Biochemist: The target is L-fuculose phosphate aldolase from the Terrabacteria group: MDIKEISRLKEEMCEIGYRIQNNGFVAANDGNITVKIDEGQYLVTPTGASKGYMKPGMISIVNEEGEILDGLFKPSSEFKVHLCVYKHRPDARSVIHTHPPIATAYAVAGIPLDKYFLPEGICGIGSVPIVPYAIPGSQELADSMIPYLKDHNALLLENHGAVTVGNSLSEAYFKTETLEYSAKIMLLTSLIGRSHELPKEEIDKLLTRIREENPKLVHPGYRKYNSI

The starting binder is a nanobody: QVQLVESGGGLVQAGGSLRLSCAASGSISSFNFIGWYRQAPGKQRELVAAITGGGETGYADSVKGRFTLSRDNAKNTVYLQMNSLKPEDTAVYYCNVNGRDDYWGQGTQVTVSS

Modelled complex:
Amino acid sequence: MDIKEISRLKEEMCEIGYRIQNNGFVAANDGNITVKIDEGQYLVTPTGASKGYMKPGMISIVNEEGEILDGLFKPSSEFKVHLCVYKHRPDARSVIHTHPPIATAYAVAGIPLDKYFLPEGICGIGSVPIVPYAIPGSQELADSMIPYLKDHNALLLENHGAVTVGNSLSEAYFKTETLEYSAKIMLLTSLIGRSHELPKEEIDKLLTRIREENPKLVHPGYRKYNSI
Amino acid sequence: QVQLVESGGGLVQAGGSLRLSCAASGSISSFNFIGWYRQAPGKQRELVAAITGGGETGYADSVKGRFTLSRDNAKNTVYLQMNSLKPEDTAVYYCNVNGRDDYWGQGTQVTVSS
């Protein structure tokens, strides 16, 4: 990948970091973003800094061991989570780890986001499982995600937060927005005291249309029902 | 608005030491990133030392082990201690403080004679 594209990606990472902070998807210095730029080479956000006020110079290039190839700052220990995704999802080009409050509340409650209320949620992220708890930054946490990575582009991490996967930085970020928005609707319907999923027939029609528009779709981000 | 004033530059012989100071007109305790850049004649400006709001420090390979960045939030001042100076360290050194807004000092000249 050439220097101009790397520079553009660093700027986009800063913009997305701002949107993450501004939308309240992280507290303090939490969260991390990576972008795969070449085989075994990743752009990483700094640890110990707000993702909402990054500059491109704060973003390092690291190898798969987390060693700095360019830049001043090492990745956080949560980089293991990102590496696990790239290893098991060859289609992944970006991974985002955040603590969206409502989605994280469902991760704390042990309630997965698997109710199909909204076409945009179904199409964008599908069902969202909860990965079993392990110490943040541990290899155990990264390994616990493996059974879910084939069929999901959004994961809740039990008592911790969320991970989203995209074939681009913007796609991974939009899945984060959709995840938190879907969690918010689920919470609001529980407060109203009534909810109604789309019928399976309508979900099947919706997914058929999407596959017709994207015939090479390999990872639909959907599991609650058998795929078409 | 925050104004930054660097001081402590000057002429020093190789192997010597200098301590740069950057005094801020406002609080630096809430900024996200504080860095020292340098620019030698005919070269691009480079980041040589930085500290994040959370206290993580980073140094360019060319200065690692010789330069130490610190800050005193009560005095709204950031420091760069430069030891074992080399002629290659000759440059104008700039203090940068950023968060929501980005602030730069006017620079201070460091000249290391052989």

Where do they meet?

Structural biologist: Mostly on target loops, including P46 to S50, Y53 to K55 and G71 to F73, plus helical G57 and M58. Numbering is sequential along each chain, not an antibody scheme. All structures and binding effects here are computed, and none has been tested experimentally.

Biochemist: True or false: the CDR1 variant N32R and the starting nanobody bind about equally.

Structural biologist: False; predicted binding is far worse. Binder N32 lies against target A49, S50 and Y53, hydrogen-bonding to the backbones of the last two. With arginine, no reliable binding arrangement emerges. Its long side chain probably cannot fit where the short amide does.

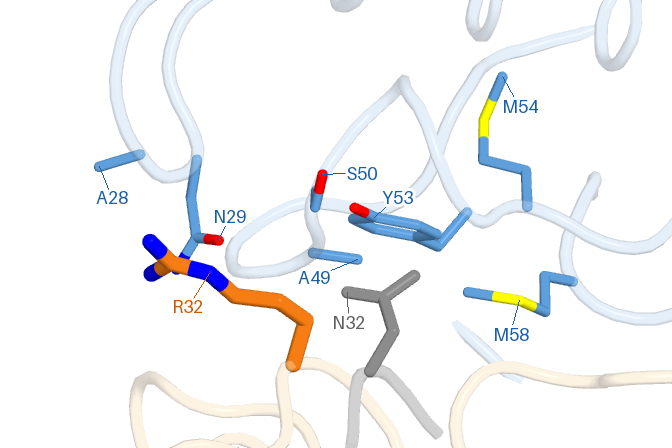
N32R, with the old side chain gray, the new one orange and target residues, including A49, S50 and Y53, blue. Each close-up shows one of several predicted models, with close polar atoms joined by dashes; the text goes by what most predictions agree on, which may be fewer bonds.

Biochemist: Is T57I, in CDR2, a poorer binder than the start?

Structural biologist: No, it is predicted to bind better and becomes the incumbent, the design that subsequent edits build on. Either side chain only grazes target F73, but neighboring binder E56 now rests against that ring. The benefit may be indirect.

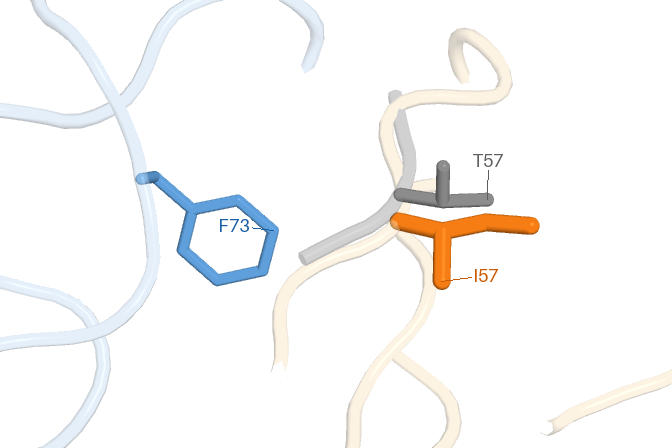
T57I beside target F73.

Biochemist: Would you keep or drop I34T/D102E, in CDR1 and CDR3?

Structural biologist: Keep it; modeled binding improves, so both edits join the incumbent. Binder position 34 has no consistent target contact either way. The salt bridge from binder D102 to target K55 fades to a marginal contact with glutamate, and binder E56 leaves target F73. These contacts do not explain the gain, and neither edit can be credited alone.

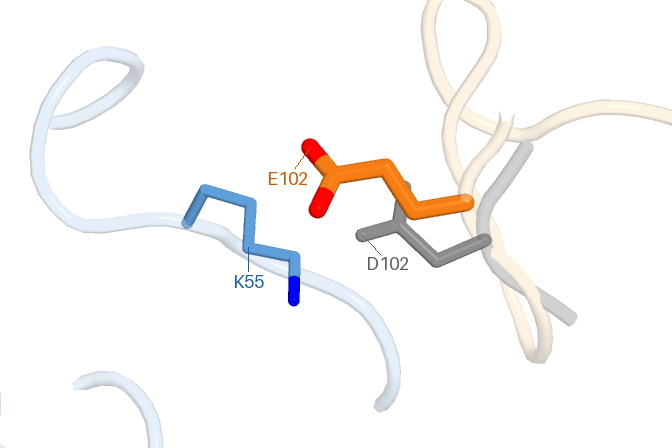
D102E beside target K55.

Biochemist: Does R100P, in CDR3, reduce affinity?

Structural biologist: No, predicted affinity stays about level, and the incumbent stands. Proline sits against target Y53, as arginine does, suggesting that this contact needs no positive charge.

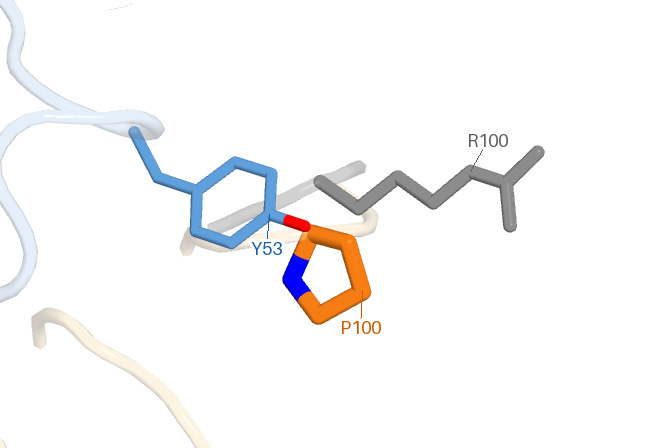
R100P beside target Y53.

Biochemist: Should T52S/N98D, in CDR2 and CDR3, count as a gain-of-binding variant?

Structural biologist: No, it is predicted to be neutral and is not retained. Serine preserves threonine's hydrogen bond to the target G48 backbone and its contact with A49 but, lacking the methyl group, loses packing against G48 and F73. Binder D98 stays against target K55 and adds a salt bridge. Loss and gain may cancel.

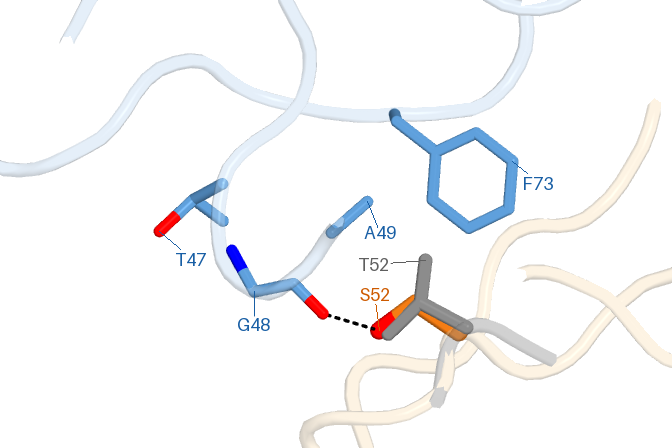
T52S with target T47, G48, A49 and F73.

Biochemist: Would R100W strengthen the binder's grip?

Structural biologist: No, it weakens the predicted grip. Tryptophan only brushes target Y53. Binder F33 loses target P46 and A49, and binder T52 loses packing against target G48, although binder E102 gains a salt bridge to target K55. The bulky ring may shift how the nanobody sits.

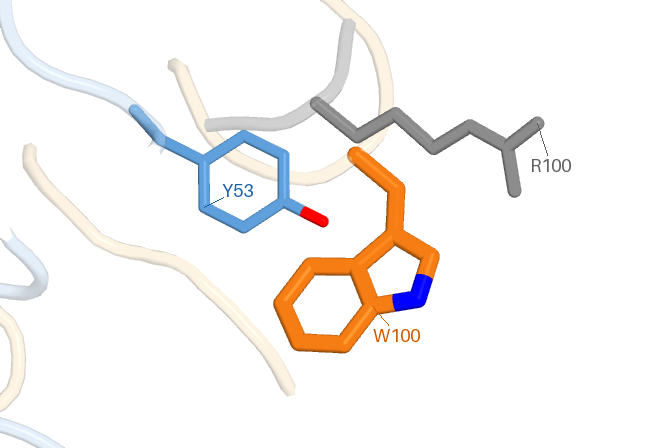
R100W beside target Y53.

Biochemist: True or false: F33I/N98F, in CDR1 and CDR3, binds about as well as the incumbent.

Structural biologist: False; computed binding is far worse. Binder F33 spans target P46, A49, M58 and F73, whereas isoleucine reaches only M58. Binder N32 also loses its hold on target A49 and S50. Meanwhile, binder position 98 extends from target K55 to Y53 and M54, and binder E102 bridges to K55. This pair alone cannot tell us which edit does the damage.

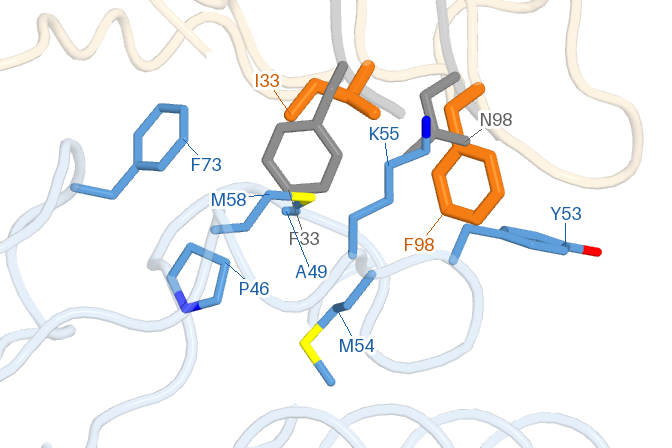
F33I/N98F with target residues including P46, A49, Y53, M58 and F73.

Biochemist: Is the CDR2 variant G58A/Y59F a poorer binder than the incumbent?

Structural biologist: Yes, far poorer in the predictions. Alanine presses against target L72 and F73, which glycine only skims. Binder position 59 keeps a faint contact with target L72 but loses G71, and binder F33 comes off target P46 and A49. Closer contact in one spot may disturb the fit elsewhere.

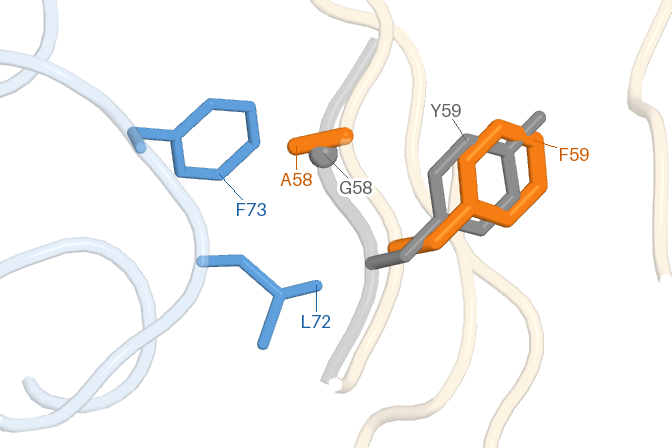
G58A/Y59F with target L72 and F73.

Biochemist: Would you keep or drop F33K/R100N?

Structural biologist: Drop it; predicted binding suffers badly, and the complex is too uncertain to assign contacts. The edits remove both the ring lying among target P46, A49, M58 and F73 and the arginine against target Y53. Putting lysine's charge into that nonpolar patch is plausibly costly, though the two effects are not separated.

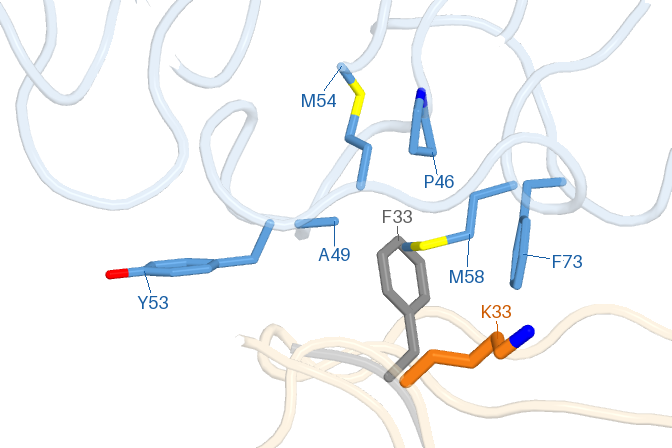
F33K with target residues including P46, A49, M58 and F73.

Biochemist: Does G54T/G99M, in CDR2 and CDR3, reduce affinity?

Structural biologist: Yes, it reduces predicted affinity. Binder G54 makes a backbone-to-backbone hydrogen bond with target G48; threonine still bonds to that backbone and adds packing. Methionine, like the glycine it replaces, hardly reaches target Y53. Binder L47 gains contact with target G57, and binder N98 a hydrogen bond to the target Y53 backbone. The contacts leave the decline unexplained; perhaps one of the loops needs glycine's conformational freedom.

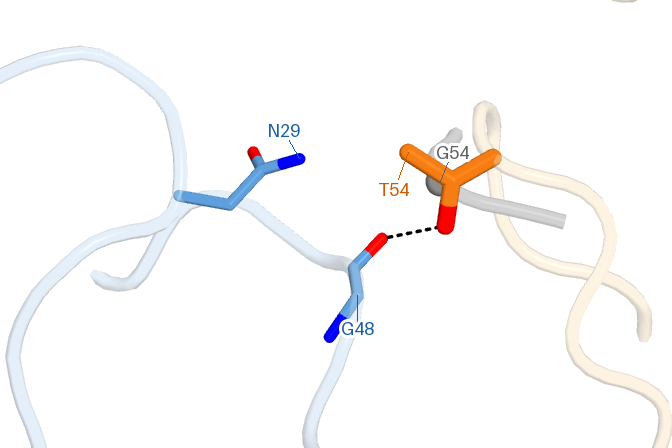
G54T with target N29 and G48.

Biochemist: Should Y59L be considered a gain-of-binding variant?

Structural biologist: No, modeled binding is about unchanged, so the incumbent stays. Tyrosine lightly touches target G71 and L72, and leucine only L72, consistent with a peripheral position.

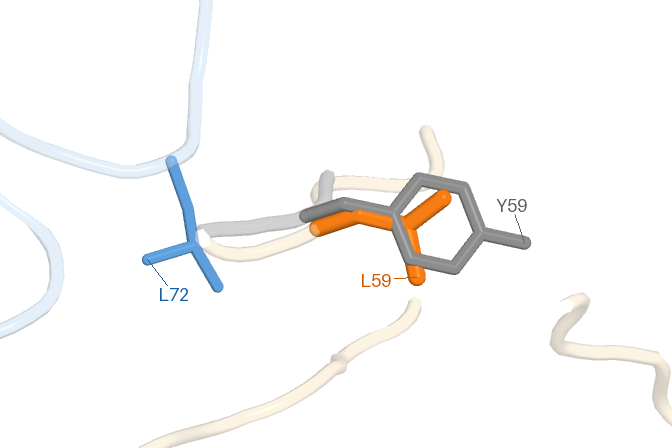
Y59L beside target L72.

Biochemist: Would Y59F alone strengthen the grip?

Structural biologist: No, predicted binding stays roughly where it is, and tyrosine remains. The faint contacts with target G71 and L72 survive without the hydroxyl. This points to G58A, alone or in combination, as the problem in G58A/Y59F. Binder F33 loses target P46 and A49 here too, so that loss need not be harmful.

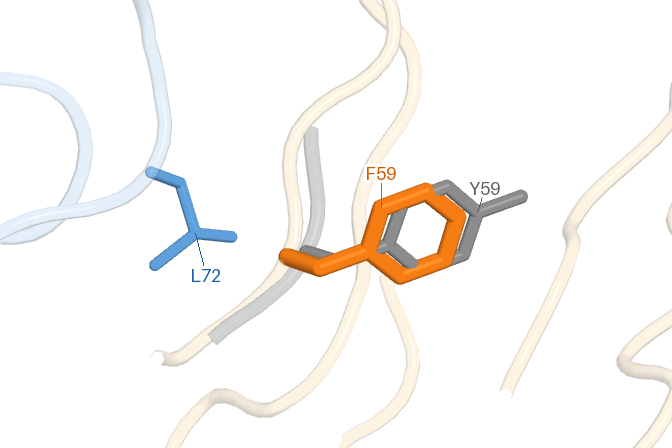
Y59F beside target L72.

Biochemist: True or false: R100L and the incumbent bind about equally.

Structural biologist: False; the variant is expected to bind worse. Leucine still lies against target Y53, binder E102 gains the salt bridge to target K55, and binder F33 slips from target P46 and A49. The contacts give no clear cause. Since proline is tolerated while leucine and tryptophan are disfavored, larger hydrophobic groups may suit this position poorly.

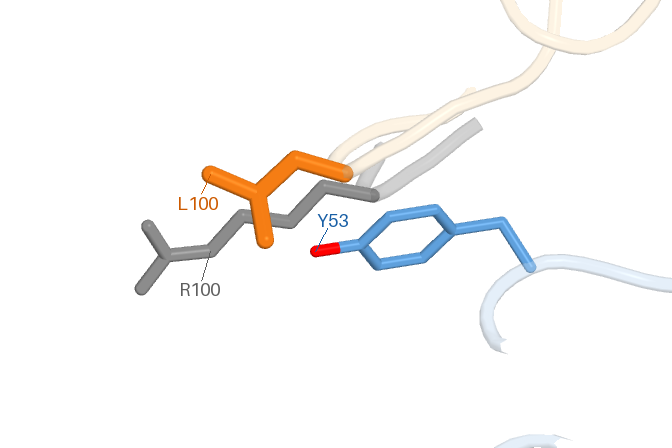
R100L beside target Y53.

Biochemist: Is N98F alone a poorer binder than the incumbent?

Structural biologist: No, it is predicted to bind better and becomes the incumbent. Asparagine rests only against target K55, while phenylalanine covers Y53, M54, K55 and M58. Binder E102 also forms its salt bridge to target K55. The ring probably suits the nonpolar surface offered by the tyrosine, the methionines and lysine's carbon chain. This implicates F33I in the F33I/N98F result.

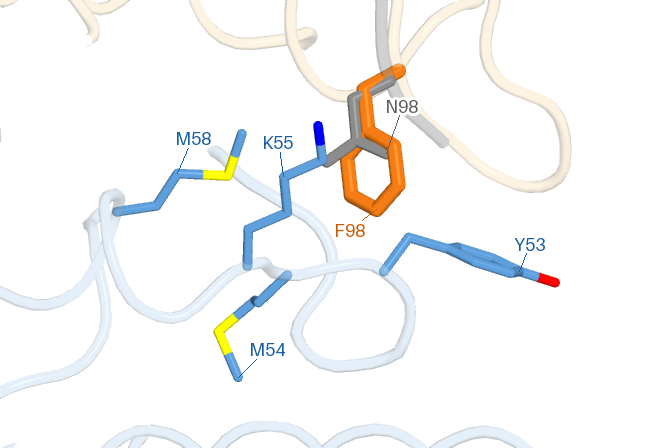
N98F with target Y53, M54, K55 and M58.

Biochemist: Would you keep or drop F98G?

Structural biologist: Drop it; predicted binding falls sharply. Of the ring's contacts, glycine retains only a trace with target K55. Binder E102 settles against that lysine, while binder F33 loses target P46 and A49. Removing the ring probably leaves the nonpolar patch uncovered.

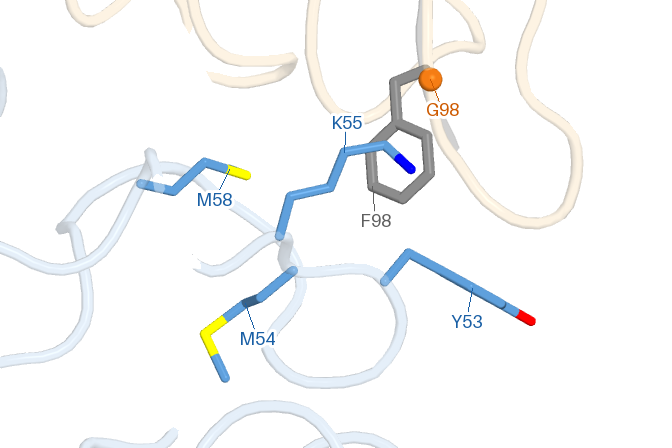
F98G with target Y53, M54, K55 and M58.

Biochemist: Which design is best overall?

Structural biologist: The one carrying I34T/T57I/N98F/D102E. It is predicted to bind far better than the start, with a confidently modeled interface. Its sequence is: QVQLVESGGGLVQAGGSLRLSCAASGSISSFNFTGWYRQAPGKQRELVAAITGGGEIGYADSVKGRFTLSRDNAKNTVYLQMNSLKPEDTAVYYCNVFGRDEYWGQGTQVTVSS

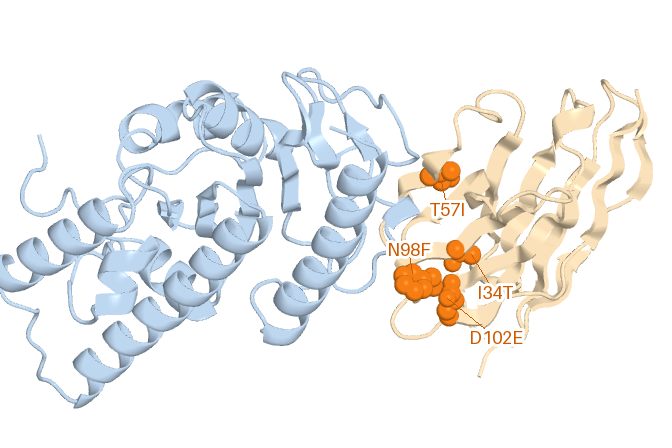
The final complex, with the target pale blue, the binder pale orange and the I34T/T57I/N98F/D102E side chains as orange spheres.

Biochemist: What does this target want from a binder?

Structural biologist: The predictions favor two aromatic anchors: binder F33 against target P46, A49, M58 and F73, and binder F98 against target Y53, M54, K55 and M58. Around them, small residues hydrogen-bond to the target's backbone, binder N32 to S50 and Y53, and binder T52 and G54 to G48. Binder framework L47 meets target L72, and binder E56 meets target T47.

They also favor keeping binder I57 and the T34/E102 pair, although the salt bridge to target K55 appears in weaker variants too. Binder position 100 accepts arginine or proline, and position 59 accepts tyrosine, phenylalanine or leucine.

In the binder, the predictions argue against arginine at 32, removing either anchor ring, and leucine or tryptophan at 100. Less certainly, because the evidence comes from paired edits, they favor leaving the glycines at 54, 58 and 99 alone.